# Nanobody mutations against a bacterial DUF5082 protein

The target is a bacterial DUF5082 domain-containing protein.

Target sequence: MGRAALQAQLHKLSKDFSTVTANILELESVKSTLSGVSTEITYELTDYDTVKTSYNLAGTSYEQETSNEEKLLKDASTKYEEHKTNTLSKLTIKIDELKSEAAGLRFGMNALSYEIANTEED

Starting nanobody (numbered sequentially, not by an antibody scheme): EVQLVESGGGLVQPGGSLRLSCAASGFTGFSLKFIHWVRRAPGKGEELVARIFPYYGLTYYADSVKGRFTISADISKNTAYLQMNSLRVEDTAVYYCARSVFSFDGPGYDGEPDHWGQGTLVTVSS

In silico complex, binder last:
């Protein structure tokens, strides 16, 4: 393969490397952002005990609705955490694959650069 | 468990040909790993003969074998090959298949194999 053809191949690998590394940085940013997203759903019945004590609402529909809401919110938070965990796992796998591609491209670019240096000009 | 199994070695006359195979198993992402052929001749150290990154088909050859040897990979079979043509007596060695993963994050420990096959003997003699 002549020197000009090797240089064209190196240019193509360099473009591919730039694309892959940009994709790695983008996905790592998304992963970092997602890692910081809270999946806790809190609903605070401020003064719940005060309302219950002051108005003697123990054992009423109000108490049952509050307990049901807390359970629904906890169940929803659990499902969000499962989804977040699954998404983070998929991101990690994809990032690792892209890093392997980048390593292969870097090695190929180094090998081509060496061969170009030892090839006469066309 | 990661396994690399070489085959295809044997006795051949100078000018002859052999094809070595390296069947890989026990890991995923074969196309994204470096596969090496390394040889050790009696009284000599290890010599990198050839290397391939299968996903892009990127290859490297030692100067001593350029034009005579061809490394290839069949991703669907998780197998790398070394086609050795125009064999010479000095090609006599045990040939090892090896796997490595290069560091992305810098010039760290690159090219060092993390798993090796058992080796296959190639003898070139008249």
């Amino acid at each position: 393969m002549g020197r000009a053809a090797l240089q064209a191949q190196l240019h193509k690998l360099s473009k591919d490397f730039s694309t892959v590394t940009a994709n790695i940085l983008e996905l790592e940013s998304v992963k970092s952002t997602l890692s910081g997203v809270s999946t806790e759903i809190t609903y605070e019945l401020t003064d719940y005990d005060t309302v219950k004590t002051s108005y003697n609402l123990a054992g009423t529909s109000y108490e049952q609705e509050t307990s049901n809401e807390e359970k629904l919110l906890k169940d929803a938070s659990t499902k969000y955490e499962e989804h977040k965990t699954n998404t983070l796992s998929k991101l990690t796998i994809k990032i690792d694959e892209l890093k392997s591609e980048a390593a292969g491209l870097r090695f190929g670019m180094n090998a081509l650069s060496y061969e170009i240096a030892n090839t006469e000009e066309d | 468990e990661v396994q690399l199994v070489e085959s295809g070695g044997g006795l051949v006359q100078p000018g002859g040909s052999l094809r070595l195979s390296c069947a890989a198993s026990g890991f995923t992402g074969f196309s994204l790993k470096f596969i090496h052929w390394v040889r050790r001749a009696p009284g000599k150290g290890e010599e990198l003969v050839a290397r391939i990154f299968p996903y892009y088909g990127l290859t490297y050859y030692a100067d001593s074998v350029k034009g005579r040897f061809t490394i290839s990979a069949d991703i669907s079979k998780n197998t790398a090959y070394l086609q050795m043509n125009s064999l010479r007596v000095e090609d006599t060695a045990v040939y090892y298949c090896a796997r490595s993963v290069f560091s992305f994050d810098g010039p760290g420990y690159d090219g060092e194999p993390d798993h090796w096959g058992q080796g296959t003997l190639v003898t070139v003699s008249s």

All structures and binding outcomes here are predictions, with no experimental measurements behind them.

## Phenylalanines in CDR3 and CDR1

Q: What does Phe104Leu do in the binder's CDR3?

A: The design ranks about the same as the starting sequence, which remains the parent. Phe104 lies against target Ile24, Lys99 and Ala102, with a backbone hydrogen bond to Arg106. Leucine trades Ile24 for target Phe17, keeps the rest and adds a backbone-to-backbone hydrogen bond with Lys99. Gains may be offset by losses elsewhere, such as binder Phe102 leaving target Phe107.

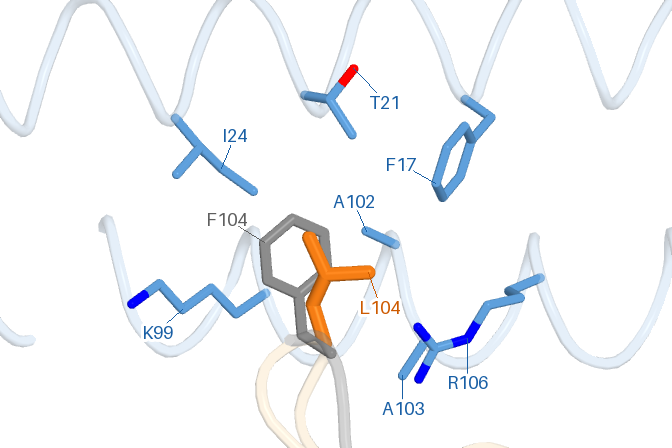
Phe104Leu, with the old side chain in gray, the new one in orange and target residues, including Phe17, Ile24, Lys99 and Ala102, in blue. Each close-up shows one of several predicted models, with close polar atoms joined by dashes; only those that persist from model to model count as bonds in the text.

Q: How does Phe34Leu fare in CDR1?

A: It makes little difference and is not kept. Phe34 touches target Gly104 and Phe107, while the smaller leucine reaches only Phe107. Binder Phe102 picks up target Ala103 and Gly104, which may compensate.

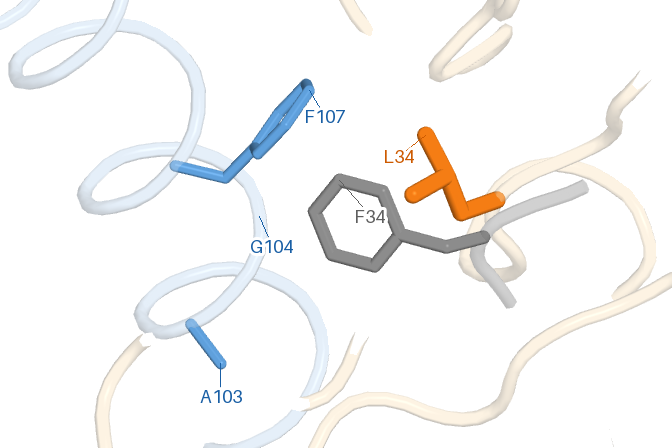
Phe34Leu beside target Ala103, Gly104 and Phe107.

Q: What happens with Phe104Ser in CDR3?

A: This mutation is expected to hurt, so the parent sequence stands. The design has no reliably predicted binding arrangement. Serine is probably too short to replace the ring's packing against target Ile24, Lys99 and Ala102.

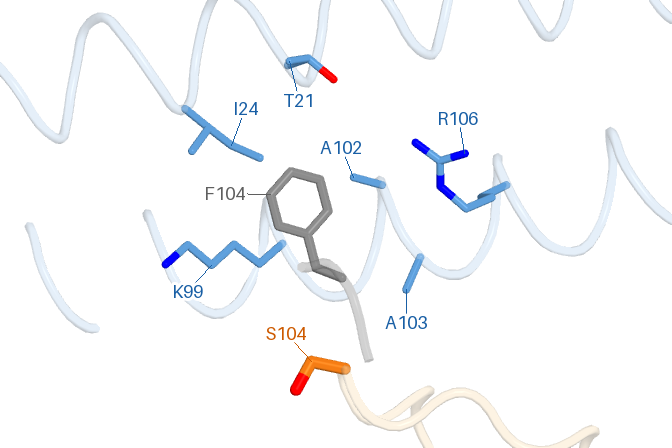
Phe104Ser with target Ile24, Lys99, Ala102 and Arg106.

## CDR2 and neighboring CDR1

Q: What is the effect of Tyr55Lys in CDR2?

A: The design ranks better and becomes the parent sequence. Tyrosine only rests against target Glu101, whereas lysine keeps that contact and adds a salt bridge. Pairing a positive charge with this acidic helix residue is the likely benefit. Packing also shifts elsewhere: binder Leu58 gains target Phe107 and Gly108, and binder Phe102 moves from target Phe107 to Ala103.

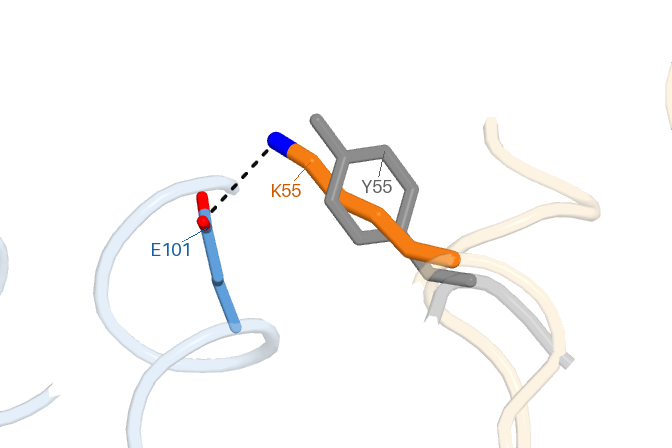
Tyr55Lys next to target Glu101.

Q: How does Leu58Trp, also in CDR2, compare?

A: It ranks far worse, and leucine stays. Leu58 fits against target Leu13, Phe107 and Gly108, but the tryptophan design cannot be placed with confidence. A glycine lets neighbors come close to a helix, and the bulky indole may not fit so near the backbone.

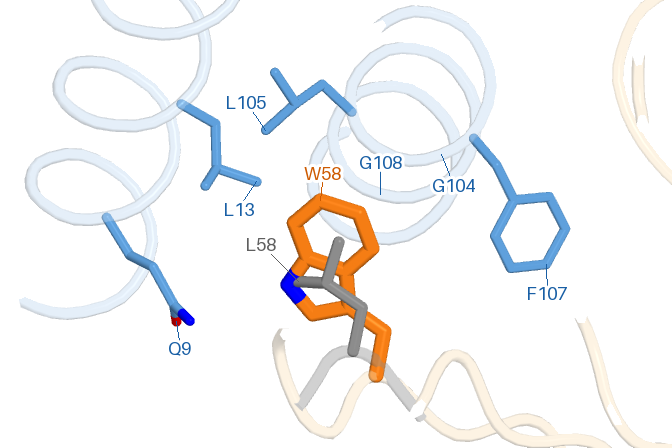
Leu58Trp among target Leu13, Leu105, Phe107 and Gly108.

Q: What about Phe53Asn in the same loop?

A: This is expected to hurt badly and is dropped. Phe53 covers target Glu101 and Gly104, and no dependable complex emerges with asparagine. A flat ring suits the shallow surface over a helical glycine, which a short polar amide probably cannot cover.

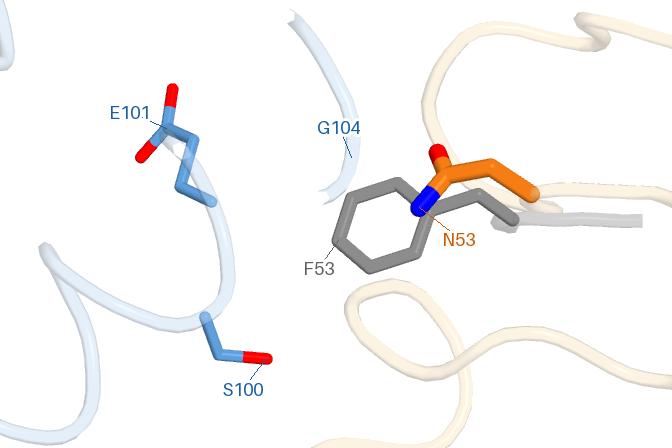
Phe53Asn with target Ser100, Glu101 and Gly104.

Q: Where does Leu32Phe in CDR1 rank?

A: Far worse than the parent sequence, which keeps its leucine. Leu32 leans on target Glu97 and Glu101, a helical turn apart. The phenylalanine design's position on the target is uncertain, so crowding by the larger, rigid ring is only a possible explanation.

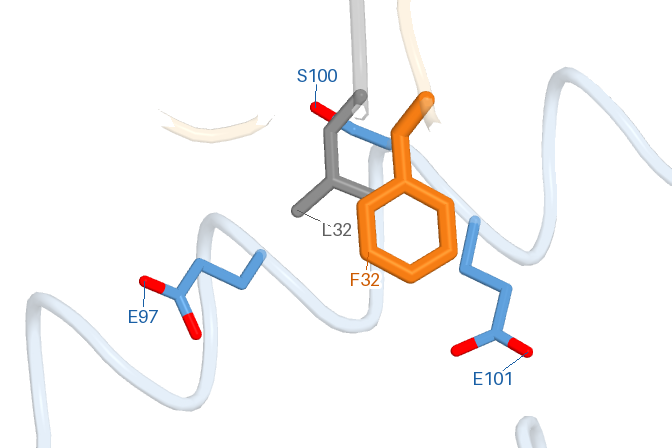
Leu32Phe alongside target Glu97, Ser100 and Glu101.

Q: What does Tyr56Lys do in CDR2?

A: The design ranks much worse and is set aside. Tyr56 hydrogen-bonds to target Glu101 and packs against both Glu101 and Leu105, while the lysine design yields no trustworthy contacts. Although lysine suits binder position 55, this neighbor seems to need tyrosine's combination of a broad ring and a hydroxyl group.

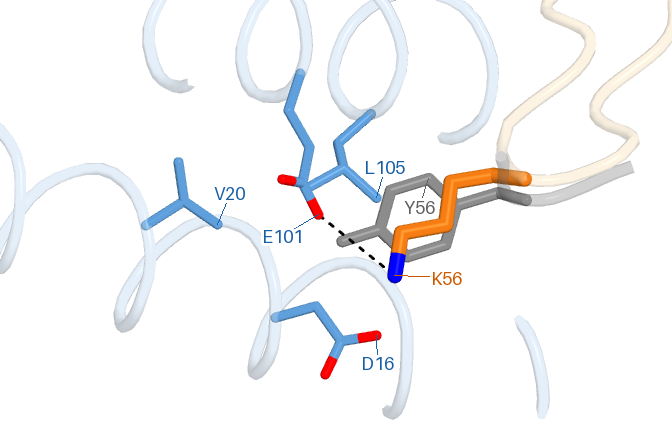
Tyr56Lys with target Asp16, Val20, Glu101 and Leu105.

## CDR3 and the surface around target Phe107

Q: With Lys55 in the binder, how does Phe104Leu fare?

A: Now it is expected to help, and the parent sequence becomes Tyr55Lys+Phe104Leu. Here Phe104 contacts target Phe17, Thr21, Lys99, Ala102 and Arg106. Leucine keeps Phe17, Lys99 and Ala102, and exchanges a backbone hydrogen bond to Arg106 for one with the Lys99 backbone. Binder Phe102 also gains a backbone hydrogen bond to target Ser100, which the earlier leucine design did not gain. The loop may settle differently in this background, so a mutation's value can depend on the rest of the sequence.

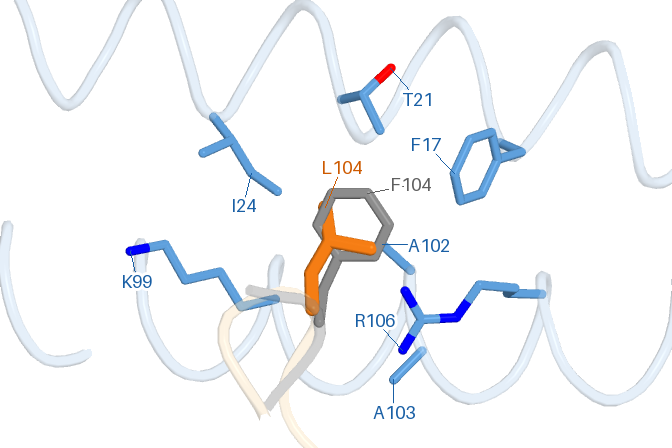
Phe104Leu with target Phe17, Thr21, Lys99, Ala102 and Arg106.

Q: What follows from Asp105Phe, next along CDR3?

A: The design ranks far worse, so aspartate is retained. Asp105 forms a salt bridge with target Lys99, though it also lies near the like-charged target Glu28. Phenylalanine still touches Lys99 but cannot pair with its charge, and binder Leu104 loses its backbone hydrogen bond to that residue. These losses appear to outweigh any relief from repulsion.

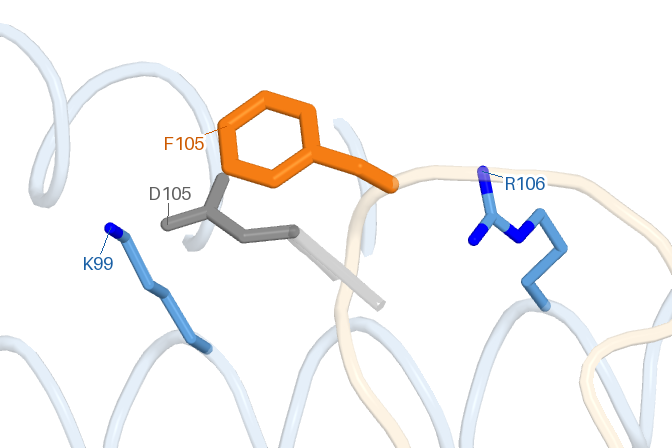
Asp105Phe beside target Lys99 and Arg106.

Q: How does the binder respond to Leu104Gln?

A: Its rank is essentially unchanged, and Leu104 stays. Glutamine gives up leucine's contacts with target Phe17, Lys99 and Ala102, including the backbone hydrogen bond, and only grazes Asp96. Elsewhere, binder Phe34 gains target Ala103 and binder Leu58 gains target Leu13. The contacts do not fully explain why the losses cost so little.

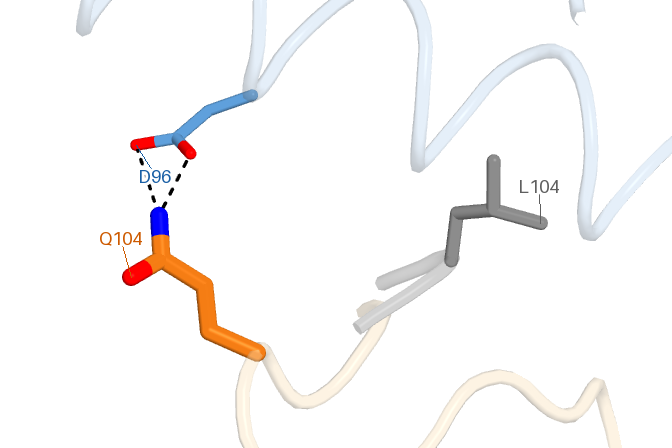
Leu104Gln near target Asp96, with the old binder laid onto the new pose.

Q: What does Phe102Pro do to CDR3?

A: It ranks better and joins the parent sequence. Phe102 lies against target Phe107, whereas proline sits on target Ser100 and Ala103 and preserves the backbone hydrogen bond to Ser100. Binder Asp105 is also no longer close to target Glu28. Proline's compact ring may fit these small helix residues while restraining the loop.

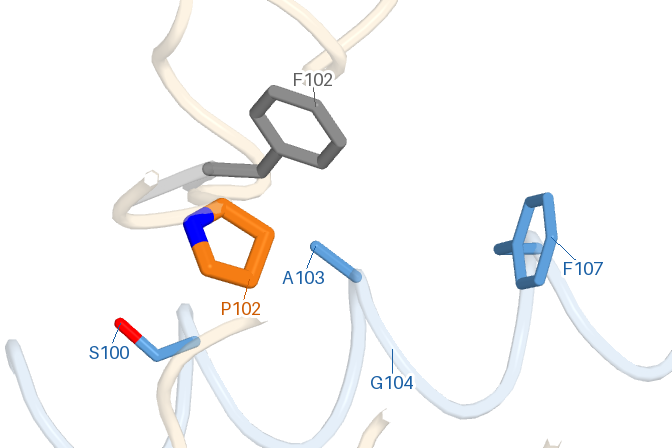
Phe102Pro with target Ser100, Ala103, Gly104 and Phe107.

Q: How does Phe34Trp in CDR1 compare?

A: It is expected to hurt greatly and is not adopted. Tryptophan keeps target Phe107 but loses Gly104. Leucine did the same without penalty, so excess bulk disturbing the neighbors is the likelier cause. Consistent with that, binder Phe53 leaves target Glu101, and binder Pro102 and Leu104 lose their backbone hydrogen bonds to the target.

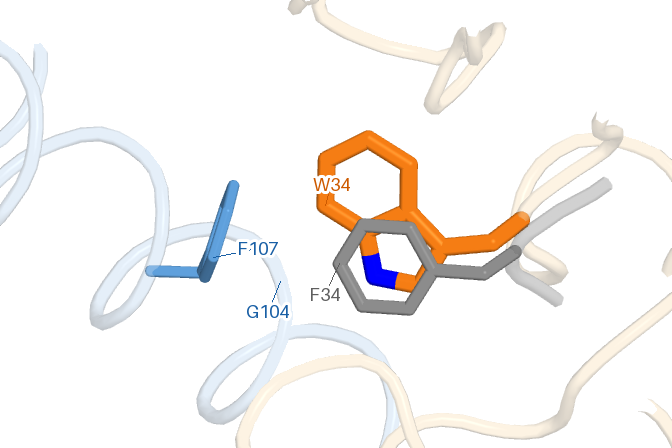
Phe34Trp next to target Gly104 and Phe107.

Q: What is the outcome of Asp110Tyr in CDR3?

A: The design ranks better, and the mutation is carried forward. Aspartate has no consistent contact with the target, but tyrosine reaches target Phe107, and binder Leu58 and Tyr60 gain contact with the same ring. Enclosing this hydrophobic side chain plausibly outweighs the loss of the backbone hydrogen bonds from binder Pro102 and Leu104 to target Ser100 and Lys99.

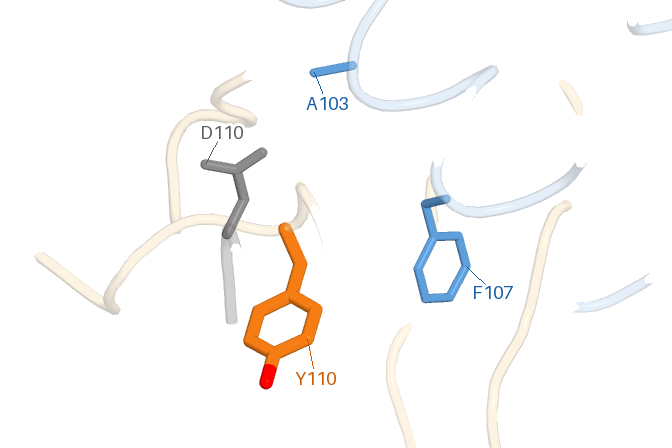
Asp110Tyr with target Ala103 and Phe107.

Q: What happens when CDR3 takes Pro102Leu?

A: This design ranks worse, leaving proline in place. Leucine makes a backbone hydrogen bond to target Ser100 but loses proline's packing against Ser100 and Ala103. Binder Leu104 and Tyr109 also come away from Ala103, although Leu104 recovers target Phe17 and Lys99. A close fit around Ala103 seems to matter more than the regained contacts.

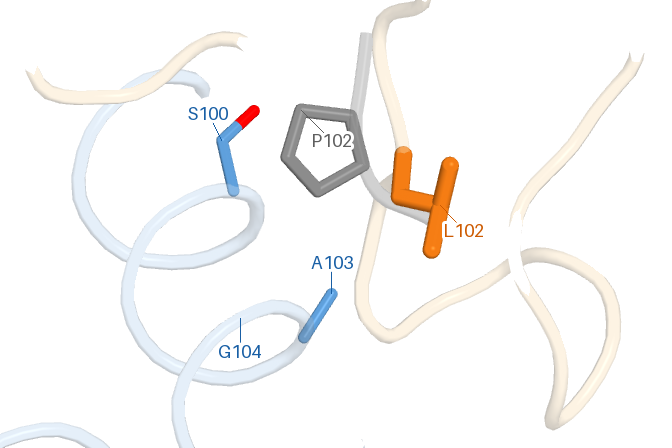
Pro102Leu beside target Ser100, Ala103 and Gly104.

## Positions across CDR3, CDR2 and CDR1

Q: What does Gly108Ala do in CDR3?

A: It is expected neither to help nor to hurt, and glycine remains. Both residues merely brush target Phe107, so the added methyl group probably has little to engage. Binder Leu58 loses its contact with Phe107 at no evident cost.

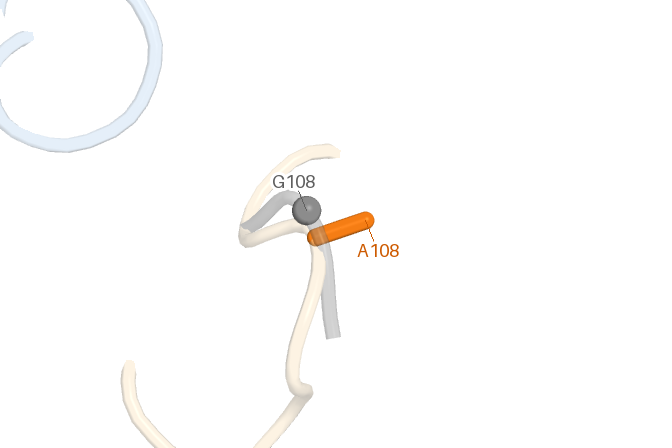
Gly108Ala, with no target residue close enough to be drawn.

Q: How does Thr59Tyr fare in CDR2?

A: The design ranks about level with the parent sequence, which is unchanged. Like threonine, tyrosine only skims target Phe107, and no other contacts change. An added aromatic ring apparently offers little unless it is positioned to pack.

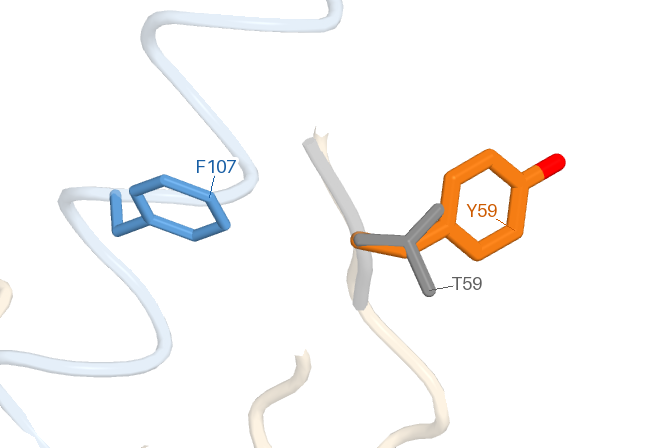
Thr59Tyr with target Phe107.

Q: What is the effect of Leu32Ile in CDR1?

A: The rank holds roughly steady, and leucine is kept. Isoleucine maintains the contact with target Glu97 but loses Glu101. Taken with the phenylalanine result, this suggests that the site tolerates different branching more readily than extra bulk.

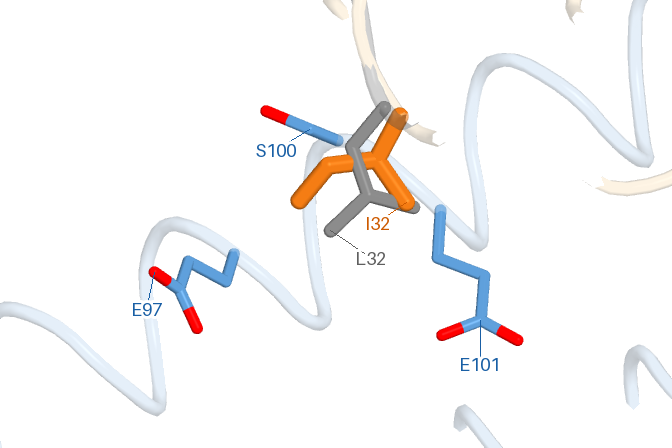
Leu32Ile alongside target Glu97, Ser100 and Glu101.

## The whole interface

The best design overall is Tyr55Lys+Phe102Pro+Phe104Leu+Asp110Tyr. It ranks far better than the starting sequence, and its interface is predicted with confidence.

Final sequence: EVQLVESGGGLVQPGGSLRLSCAASGFTGFSLKFIHWVRRAPGKGEELVARIFPKYGLTYYADSVKGRFTISADISKNTAYLQMNSLRVEDTAVYYCARSVPSLDGPGYYGEPDHWGQGTLVTVSS

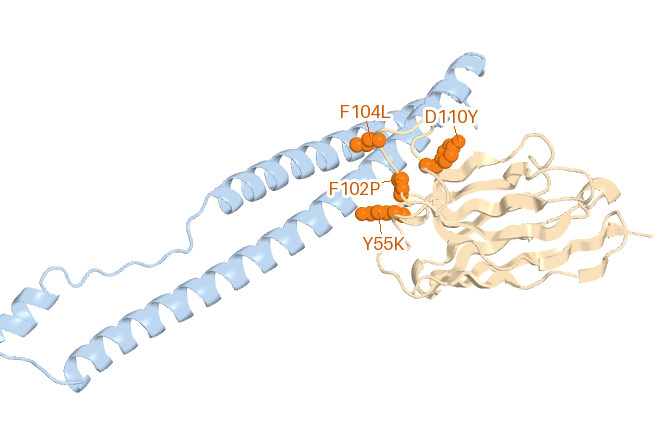
The whole final complex, with the target in pale blue, the binder in pale orange and the side chains that differ from the start as orange spheres.

The predictions favor a binder that follows the target helix from Glu97 to Gly108 and complements its charges. Target Glu101 is best met by a positive side chain at binder position 55 and a hydrogen-bonding tyrosine at 56. At binder position 105, aspartate, which can pair with target Lys99, is strongly preferred to phenylalanine.

Around target Gly104 and Phe107, the predictions favor nonpolar packing of the appropriate size. Binder Phe53 and Phe34 cover the glycine, while Phe34, Arg51, Leu58, Tyr60, Tyr109 and the added Tyr110 surround the target's ring. Compact proline at binder position 102 suits target Ser100 and Ala103. Binder position 104 is more permissive: leucine is preferred to phenylalanine once Lys55 is present, and glutamine does about as well as leucine.

The changes to avoid, on these predictions, are larger aromatic side chains at binder positions 32, 34 and 58, asparagine at 53, lysine at 56, leucine in place of Pro102, and serine at 104.